# Editing a nanobody against a bacterial GIY-YIG domain

The surface that this nanobody covers on its target, a bacterial GIY-YIG domain-containing protein, is built from a stretch of strand and neighbouring helices. It mixes acidic and basic side chains with aromatic and aliphatic ones. All structures here are computer models, and every effect on binding is a prediction drawn from them, with nothing measured.

Target sequence: MANRTYYVYLLSNKSGSVLYVGVTNDLQRRVLEHKSGYNPGSFTSRYKVHKLVWWEELPSPEEAIAREKQLKGGSRARKVQLIQAHNPQWLDLSQGWYD

Starting nanobody: QVQLVESGGGSVQAGGSLRLSCAASGSTIEAYRMAWFRQAPGKGREGVAVIHVKTYYADAVKGRFTISQDNAKNTLYLQMNSLKPEDTAMYYCAAAPPLSYSSNSRSPEDYDYWGQGTQVTVSS

Residues are numbered sequentially along each chain, without an antibody numbering scheme. At the start, the binder's CDR1 loop lies against the target's helices, where binder E30 forms salt bridges with target R67 and R78. CDR2 meets target E56, E63 and R67, and CDR3 meets target W55, E56 and H86. Each mutant is made from the best design so far and compared with it.

## P to S at position 97

Changing P to S at position 97, in CDR3, is predicted to leave binding about the same. The proline rests against target H86, whereas the smaller serine only grazes it, which suggests that this contact contributes little. Proline stays.

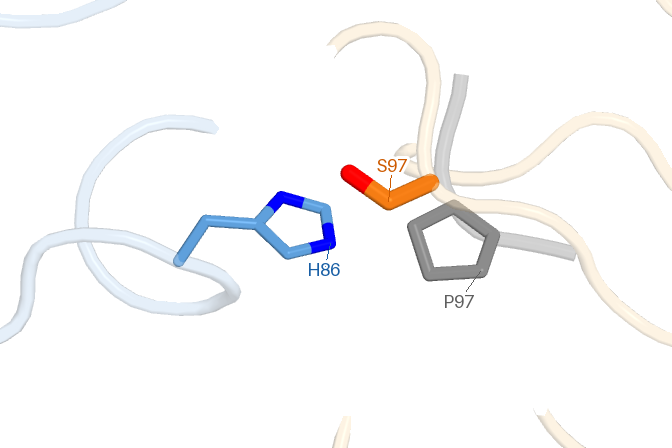
P to S at position 97 beside target H86, with the old side chain gray, the new one orange and target residues blue. Here and below, any dashes link polar atoms that lie close in one sampled model; a bond that most other predictions lack is treated as absent in the text.

## K to Y at position 54

The edit K to Y at position 54, in CDR2, is predicted to strengthen binding. Both side chains lie against target E63, and the lysine makes no salt bridge there despite its charge. A broad, rigid ring may cover this part of the helix better than a flexible chain does. The mutant becomes the best design so far.

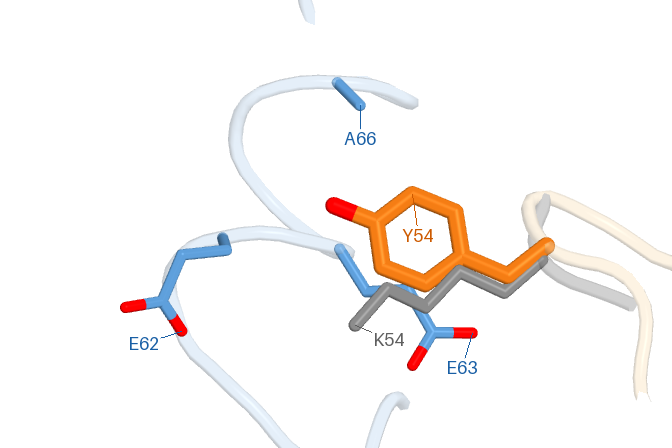
K to Y at position 54, with target E62, E63 and A66.

## Y to V at position 32

Replacing Y with V at position 32, in CDR1, is predicted to weaken binding greatly. The tyrosine leans on target H86, and with valine the complex cannot be modelled reliably. A short, branched side chain probably cannot replace an aromatic ring against the histidine. Tyrosine is retained.

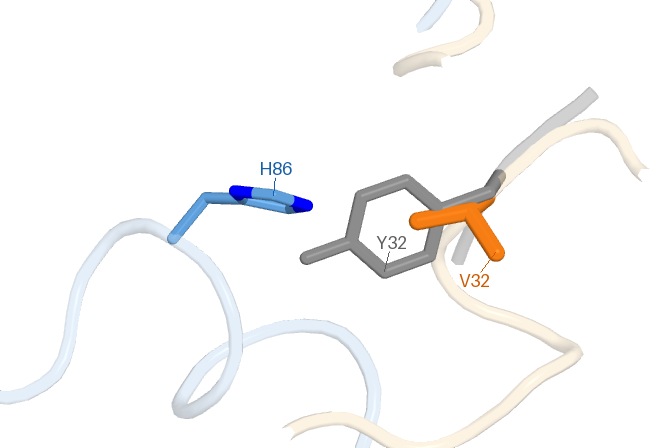
Y to V at position 32, with target H86.

## L to R at position 99

With L to R at position 99, in CDR3, binding is predicted to strengthen. By this stage the leucine only brushes target W55 and E57. Arginine lies against both and hydrogen-bonds to the backbone of W55. Its length and polar tip seem suited to the strand, whose backbone offers a partner that leucine's side chain cannot use. The edit is carried forward.

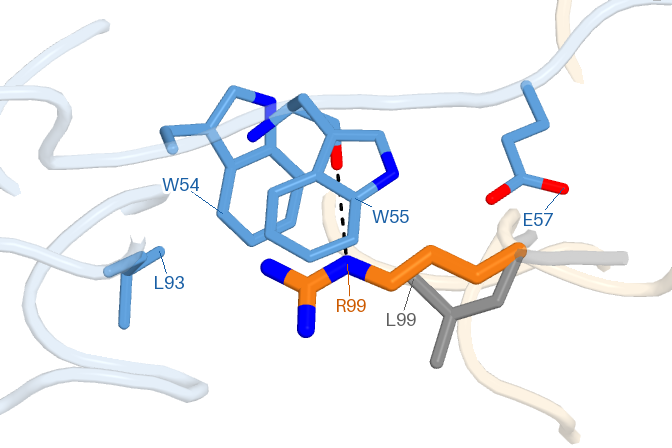
L to R at position 99, with target W54, W55, E57 and L93.

## Y to N at position 101

Little change in binding is predicted for Y to N at position 101, in CDR3. The tyrosine skims target E57, while asparagine settles against target T5. This looks like one peripheral contact traded for another, and the edit is not kept.

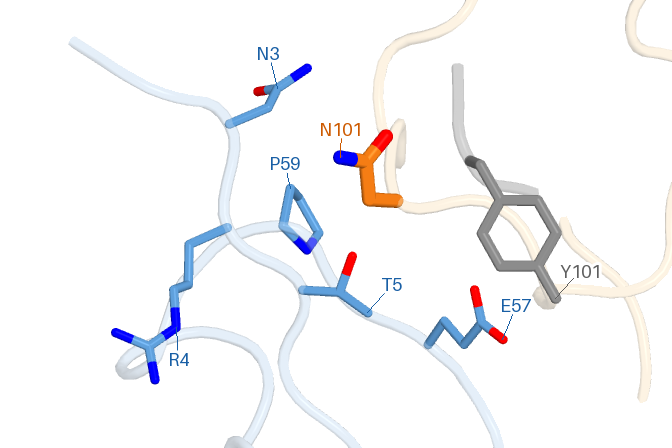
Y to N at position 101, with target N3, R4, T5, E57 and P59.

## S to I at position 102

The mutant with S to I at position 102, in CDR3, is predicted to bind more weakly. Neither residue makes lasting contact with the target, but the neighbours change. Binder Y101 gains contact with target P59, while binder R99 loses its hydrogen bond to the W55 backbone and its contact with E57. The bulkier isoleucine may act indirectly by reshaping the loop. Serine stays.

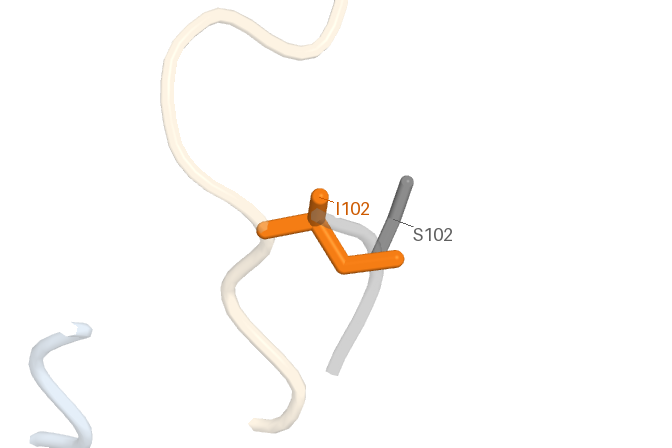
S to I at position 102, with no target residue near enough to be drawn.

## Y to G at position 101

Changing Y to G at position 101 has no clear effect on predicted binding. The light touch on target E57 disappears, and binder R99 also loses contact with that residue. Together with the asparagine mutant, this suggests that the ring at 101 is dispensable. With nothing gained, the best design so far is unchanged.

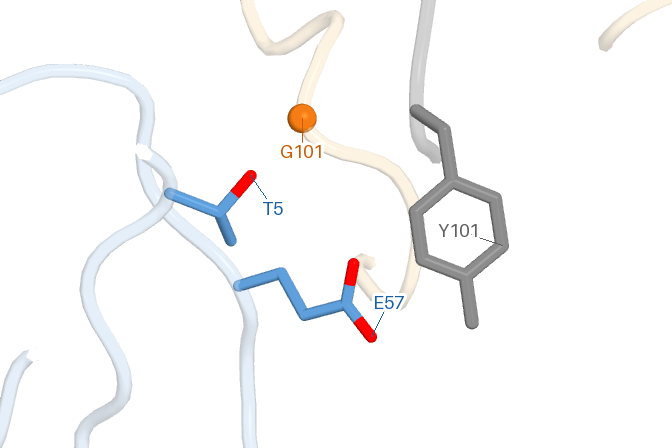
Y to G at position 101, with target T5 and E57.

## R to W at position 99

The edit R to W at position 99 is predicted to weaken binding sharply. Tryptophan still meets target W55 and also reaches H86, but it gives up the backbone hydrogen bond and the contact with E57. A large ring appears to be a poor substitute for arginine's flexible reach and polar tip, so arginine remains.

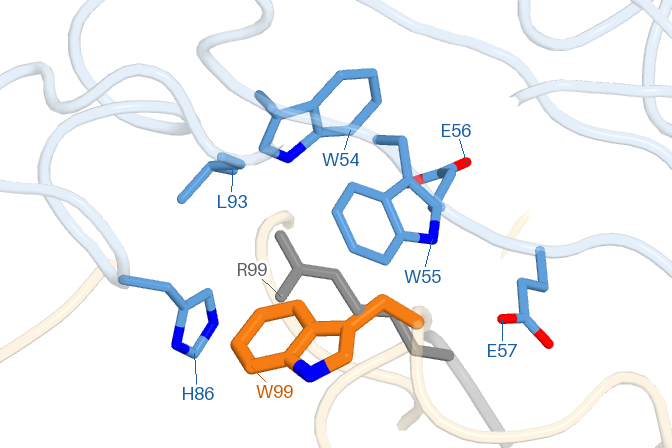
R to W at position 99, with target W54, W55, E56, E57, H86 and L93.

## P to N at position 97

Weaker binding is predicted for P to N at position 97. Asparagine keeps the contact with target H86, but binder R99 loses both its hydrogen bond to W55 and its contact with E57. Since serine is tolerated here, the cost probably comes from a disturbance particular to asparagine and not simply from removing proline. The edit is dropped.

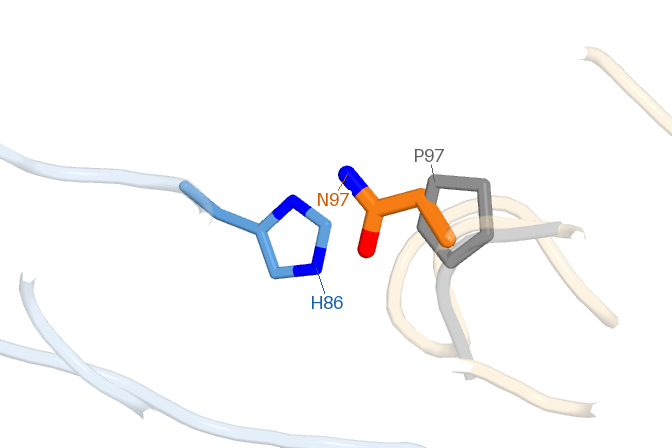
P to N at position 97, with target H86.

## P to E at position 98

Replacing P with E at position 98, in CDR3, is predicted to weaken binding severely. The proline sits against target W54 and E56, and its backbone hydrogen-bonds to that of target E57. The mutant yields no trustworthy placement on the target. A likely difficulty is the new negative charge beside an acidic stretch of strand. Proline is kept.

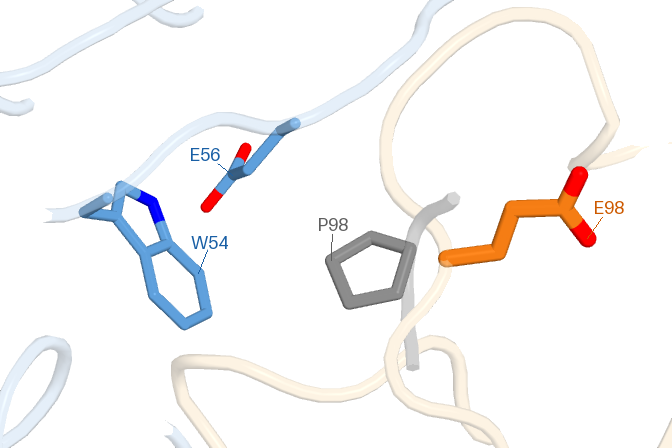
P to E at position 98, with the mutant laid onto the earlier design's pose beside target W54 and E56.

## P to F at position 98

The edit P to F at position 98 is predicted to weaken binding greatly. Phenylalanine contacts target W54, E56 and L82, and its backbone bonds to H86 instead of E57. Binder H52 gains contact with target R67, but binder E30 loses its salt bridge and backbone hydrogen bond to R67, along with its close fit against R78. The ring may be too bulky to fit without unsettling CDR1, and it is not adopted.

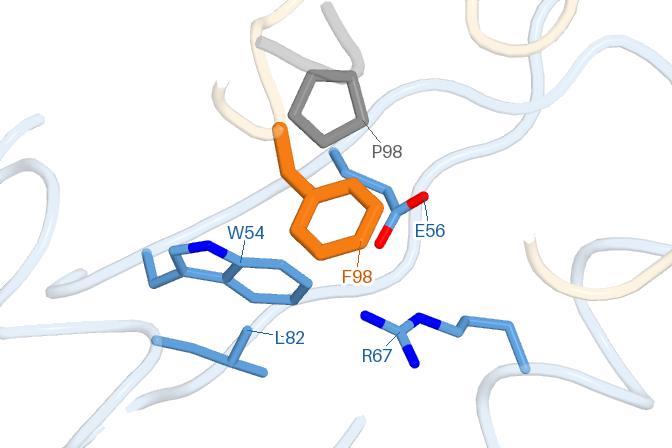
P to F at position 98, with target W54, E56, R67 and L82.

## P to I at position 97

With P to I at position 97, predicted binding is essentially unchanged. Isoleucine rests on target H86 as proline does. Binder A31 gains contact with H86, and binder R99 loses contact with E57 but keeps its hydrogen bond to W55. The survival of that bond may be what separates this mutant from the asparagine one. Proline again stays.

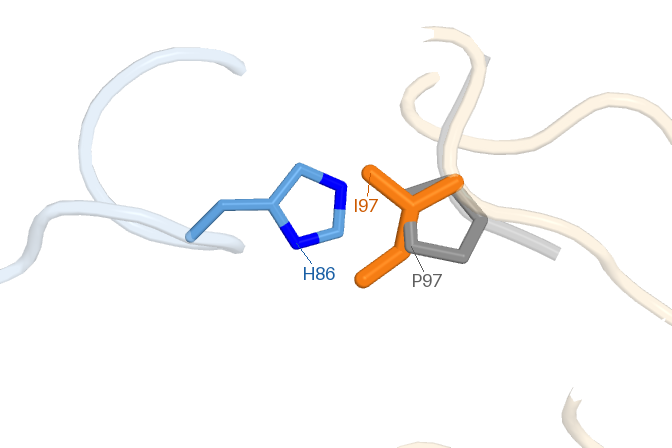
P to I at position 97, with target H86.

## Y to P at position 54

A large drop in binding is predicted for Y to P at position 54. The tyrosine covers target E63, whereas the proline mutant has no dependable modelled arrangement. Proline removes the aromatic surface and restricts the CDR2 backbone, and either could be responsible. Tyrosine is retained.

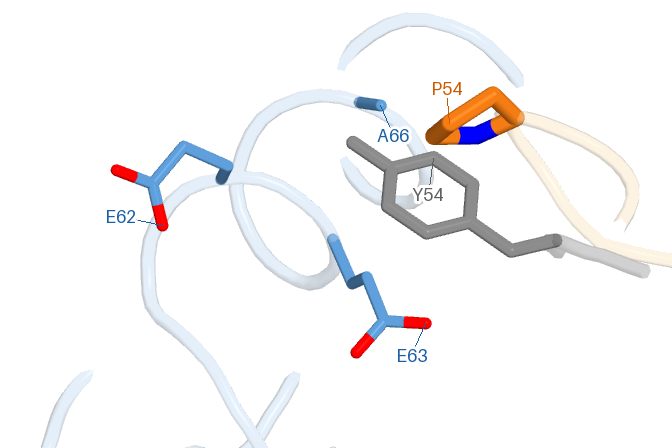
Y to P at position 54, with target E62, E63 and A66.

## A to S at position 31

Changing A to S at position 31, in CDR1, is predicted to weaken binding greatly. Alanine nestles against target L82 and hydrogen-bonds through its backbone to H86, while serine only grazes L82, A85 and H86. Binder Y32 and P97 both lose contact with H86. Binder Y56 loses its hydrogen bond to target E63, although binder S103 gains one. The added hydroxyl seems ill suited to this snug, partly nonpolar site, and alanine stays.

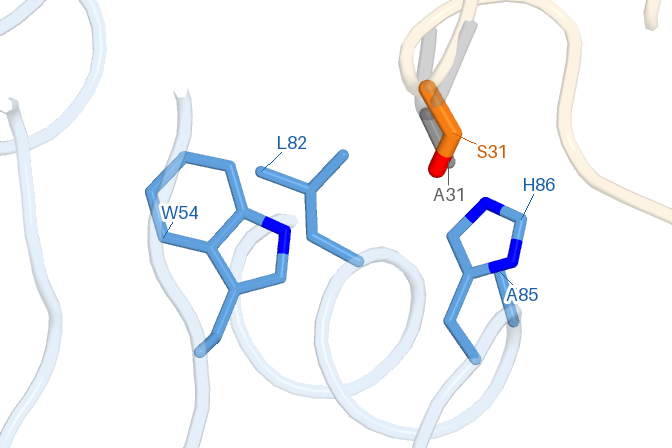
A to S at position 31, with target W54, L82, A85 and H86.

## R to G at position 99

The mutant with R to G at position 99 is predicted to bind far more weakly. Glycine only skims target W54, W55, E56 and H86, and the whole binder shifts. Binder Y56 gains contact with target E63, and binder P97 with A85 and H86. However, binder T28 leaves target Q81, and binder E30 loses its salt bridge and backbone hydrogen bond to R67. Arginine, which is kept, appears to help hold the binder in position.

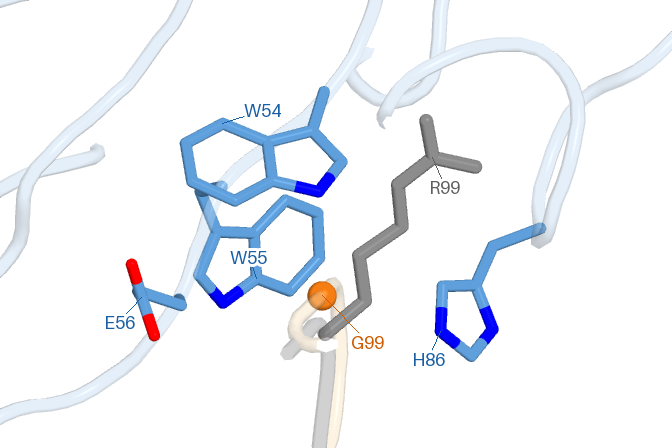
R to G at position 99, with the old binder laid onto the new pose beside target W54, W55, E56 and H86.

## P to L at position 98

The edit P to L at position 98 is predicted to strengthen binding. Leucine keeps the contact with target E56 and the backbone bond to E57, though not the contact with W54. Also lost are the backbone bond from binder E30 to target R67 and the contacts of binder P97 with H86 and binder R99 with E57. The contacts do not explain the gain. Leucine may simply suit the site by being uncharged, unlike glutamate, and less bulky than phenylalanine. This mutant becomes the best design so far.

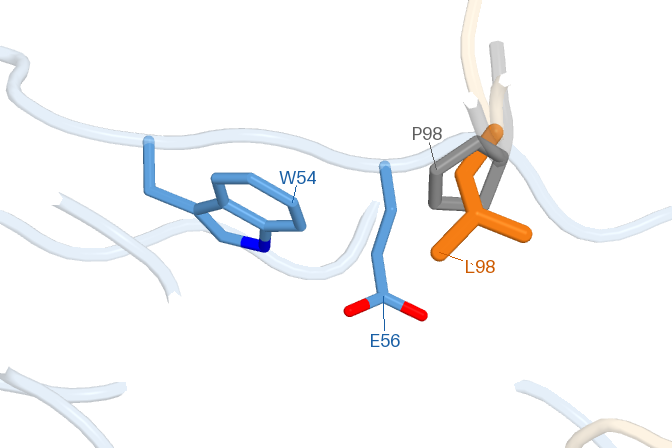
P to L at position 98, with target W54 and E56.

## T to N at position 28

Binding is predicted to weaken markedly with T to N at position 28, in CDR1. Threonine fits against target Q81 and L82, whereas asparagine only brushes Q81. Binder E30 loses its close fit against target R67, and binder R99 its hydrogen bond to W55. Threonine's branched shape and methyl group may seat CDR1 in a way that the more polar amide cannot. Threonine remains.

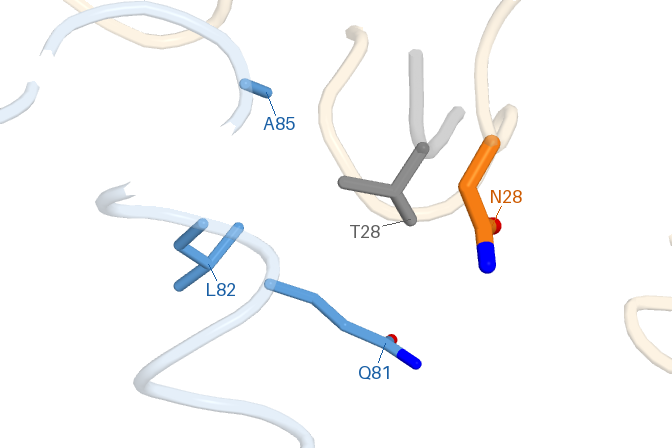
T to N at position 28, with target Q81, L82 and A85.

## The resulting design and the target's preferences

The best design overall carries K to Y at position 54, L to R at position 99 and P to L at position 98. It is predicted to bind far more strongly than the starting nanobody, and its interface is modelled with confidence.

Final nanobody: QVQLVESGGGSVQAGGSLRLSCAASGSTIEAYRMAWFRQAPGKGREGVAVIHVYTYYADAVKGRFTISQDNAKNTLYLQMNSLKPEDTAMYYCAAAPLRSYSSNSRSPEDYDYWGQGTQVTVSS

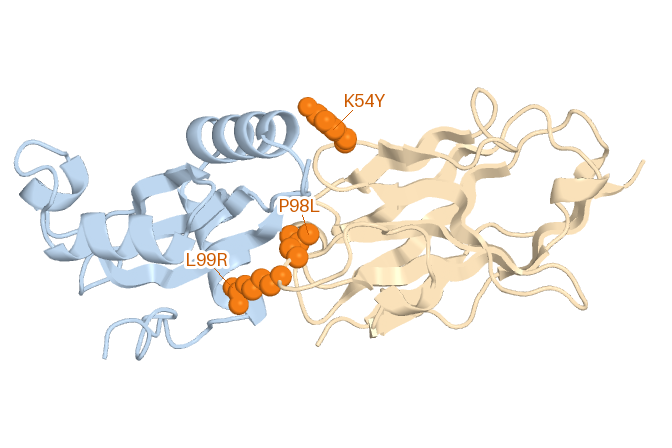
The whole final complex, with the target pale blue, the binder pale orange and side chains that differ from the start as orange spheres.

Against the helices, the predictions favor threonine at binder position 28, a small nonpolar alanine at 31, and tyrosines at 32 and 54, facing target H86 and E63 respectively. Binder E30 bridges to target R67 and R78, binder H52 and Y56 hydrogen-bond to target E56 and E63, and binder V53 fills in against target L58, E63, A66 and R67. These last positions are never edited, so their value is inferred from contacts alone.

Along the strand, the predictions favor a medium-sized aliphatic residue at binder position 98 and arginine at 99, hydrogen-bonded to the backbone of target W55. Position 101 is permissive, and 97 accepts serine or isoleucine. They disfavor an acid or a large ring at 98, glycine or tryptophan at 99, proline at 54, valine at 32, and more polar replacements at 28 and 31. Also best avoided are edits such as asparagine at 97 or isoleucine at 102, which leave their own contacts unchanged but cost the nearby arginine its hydrogen bond.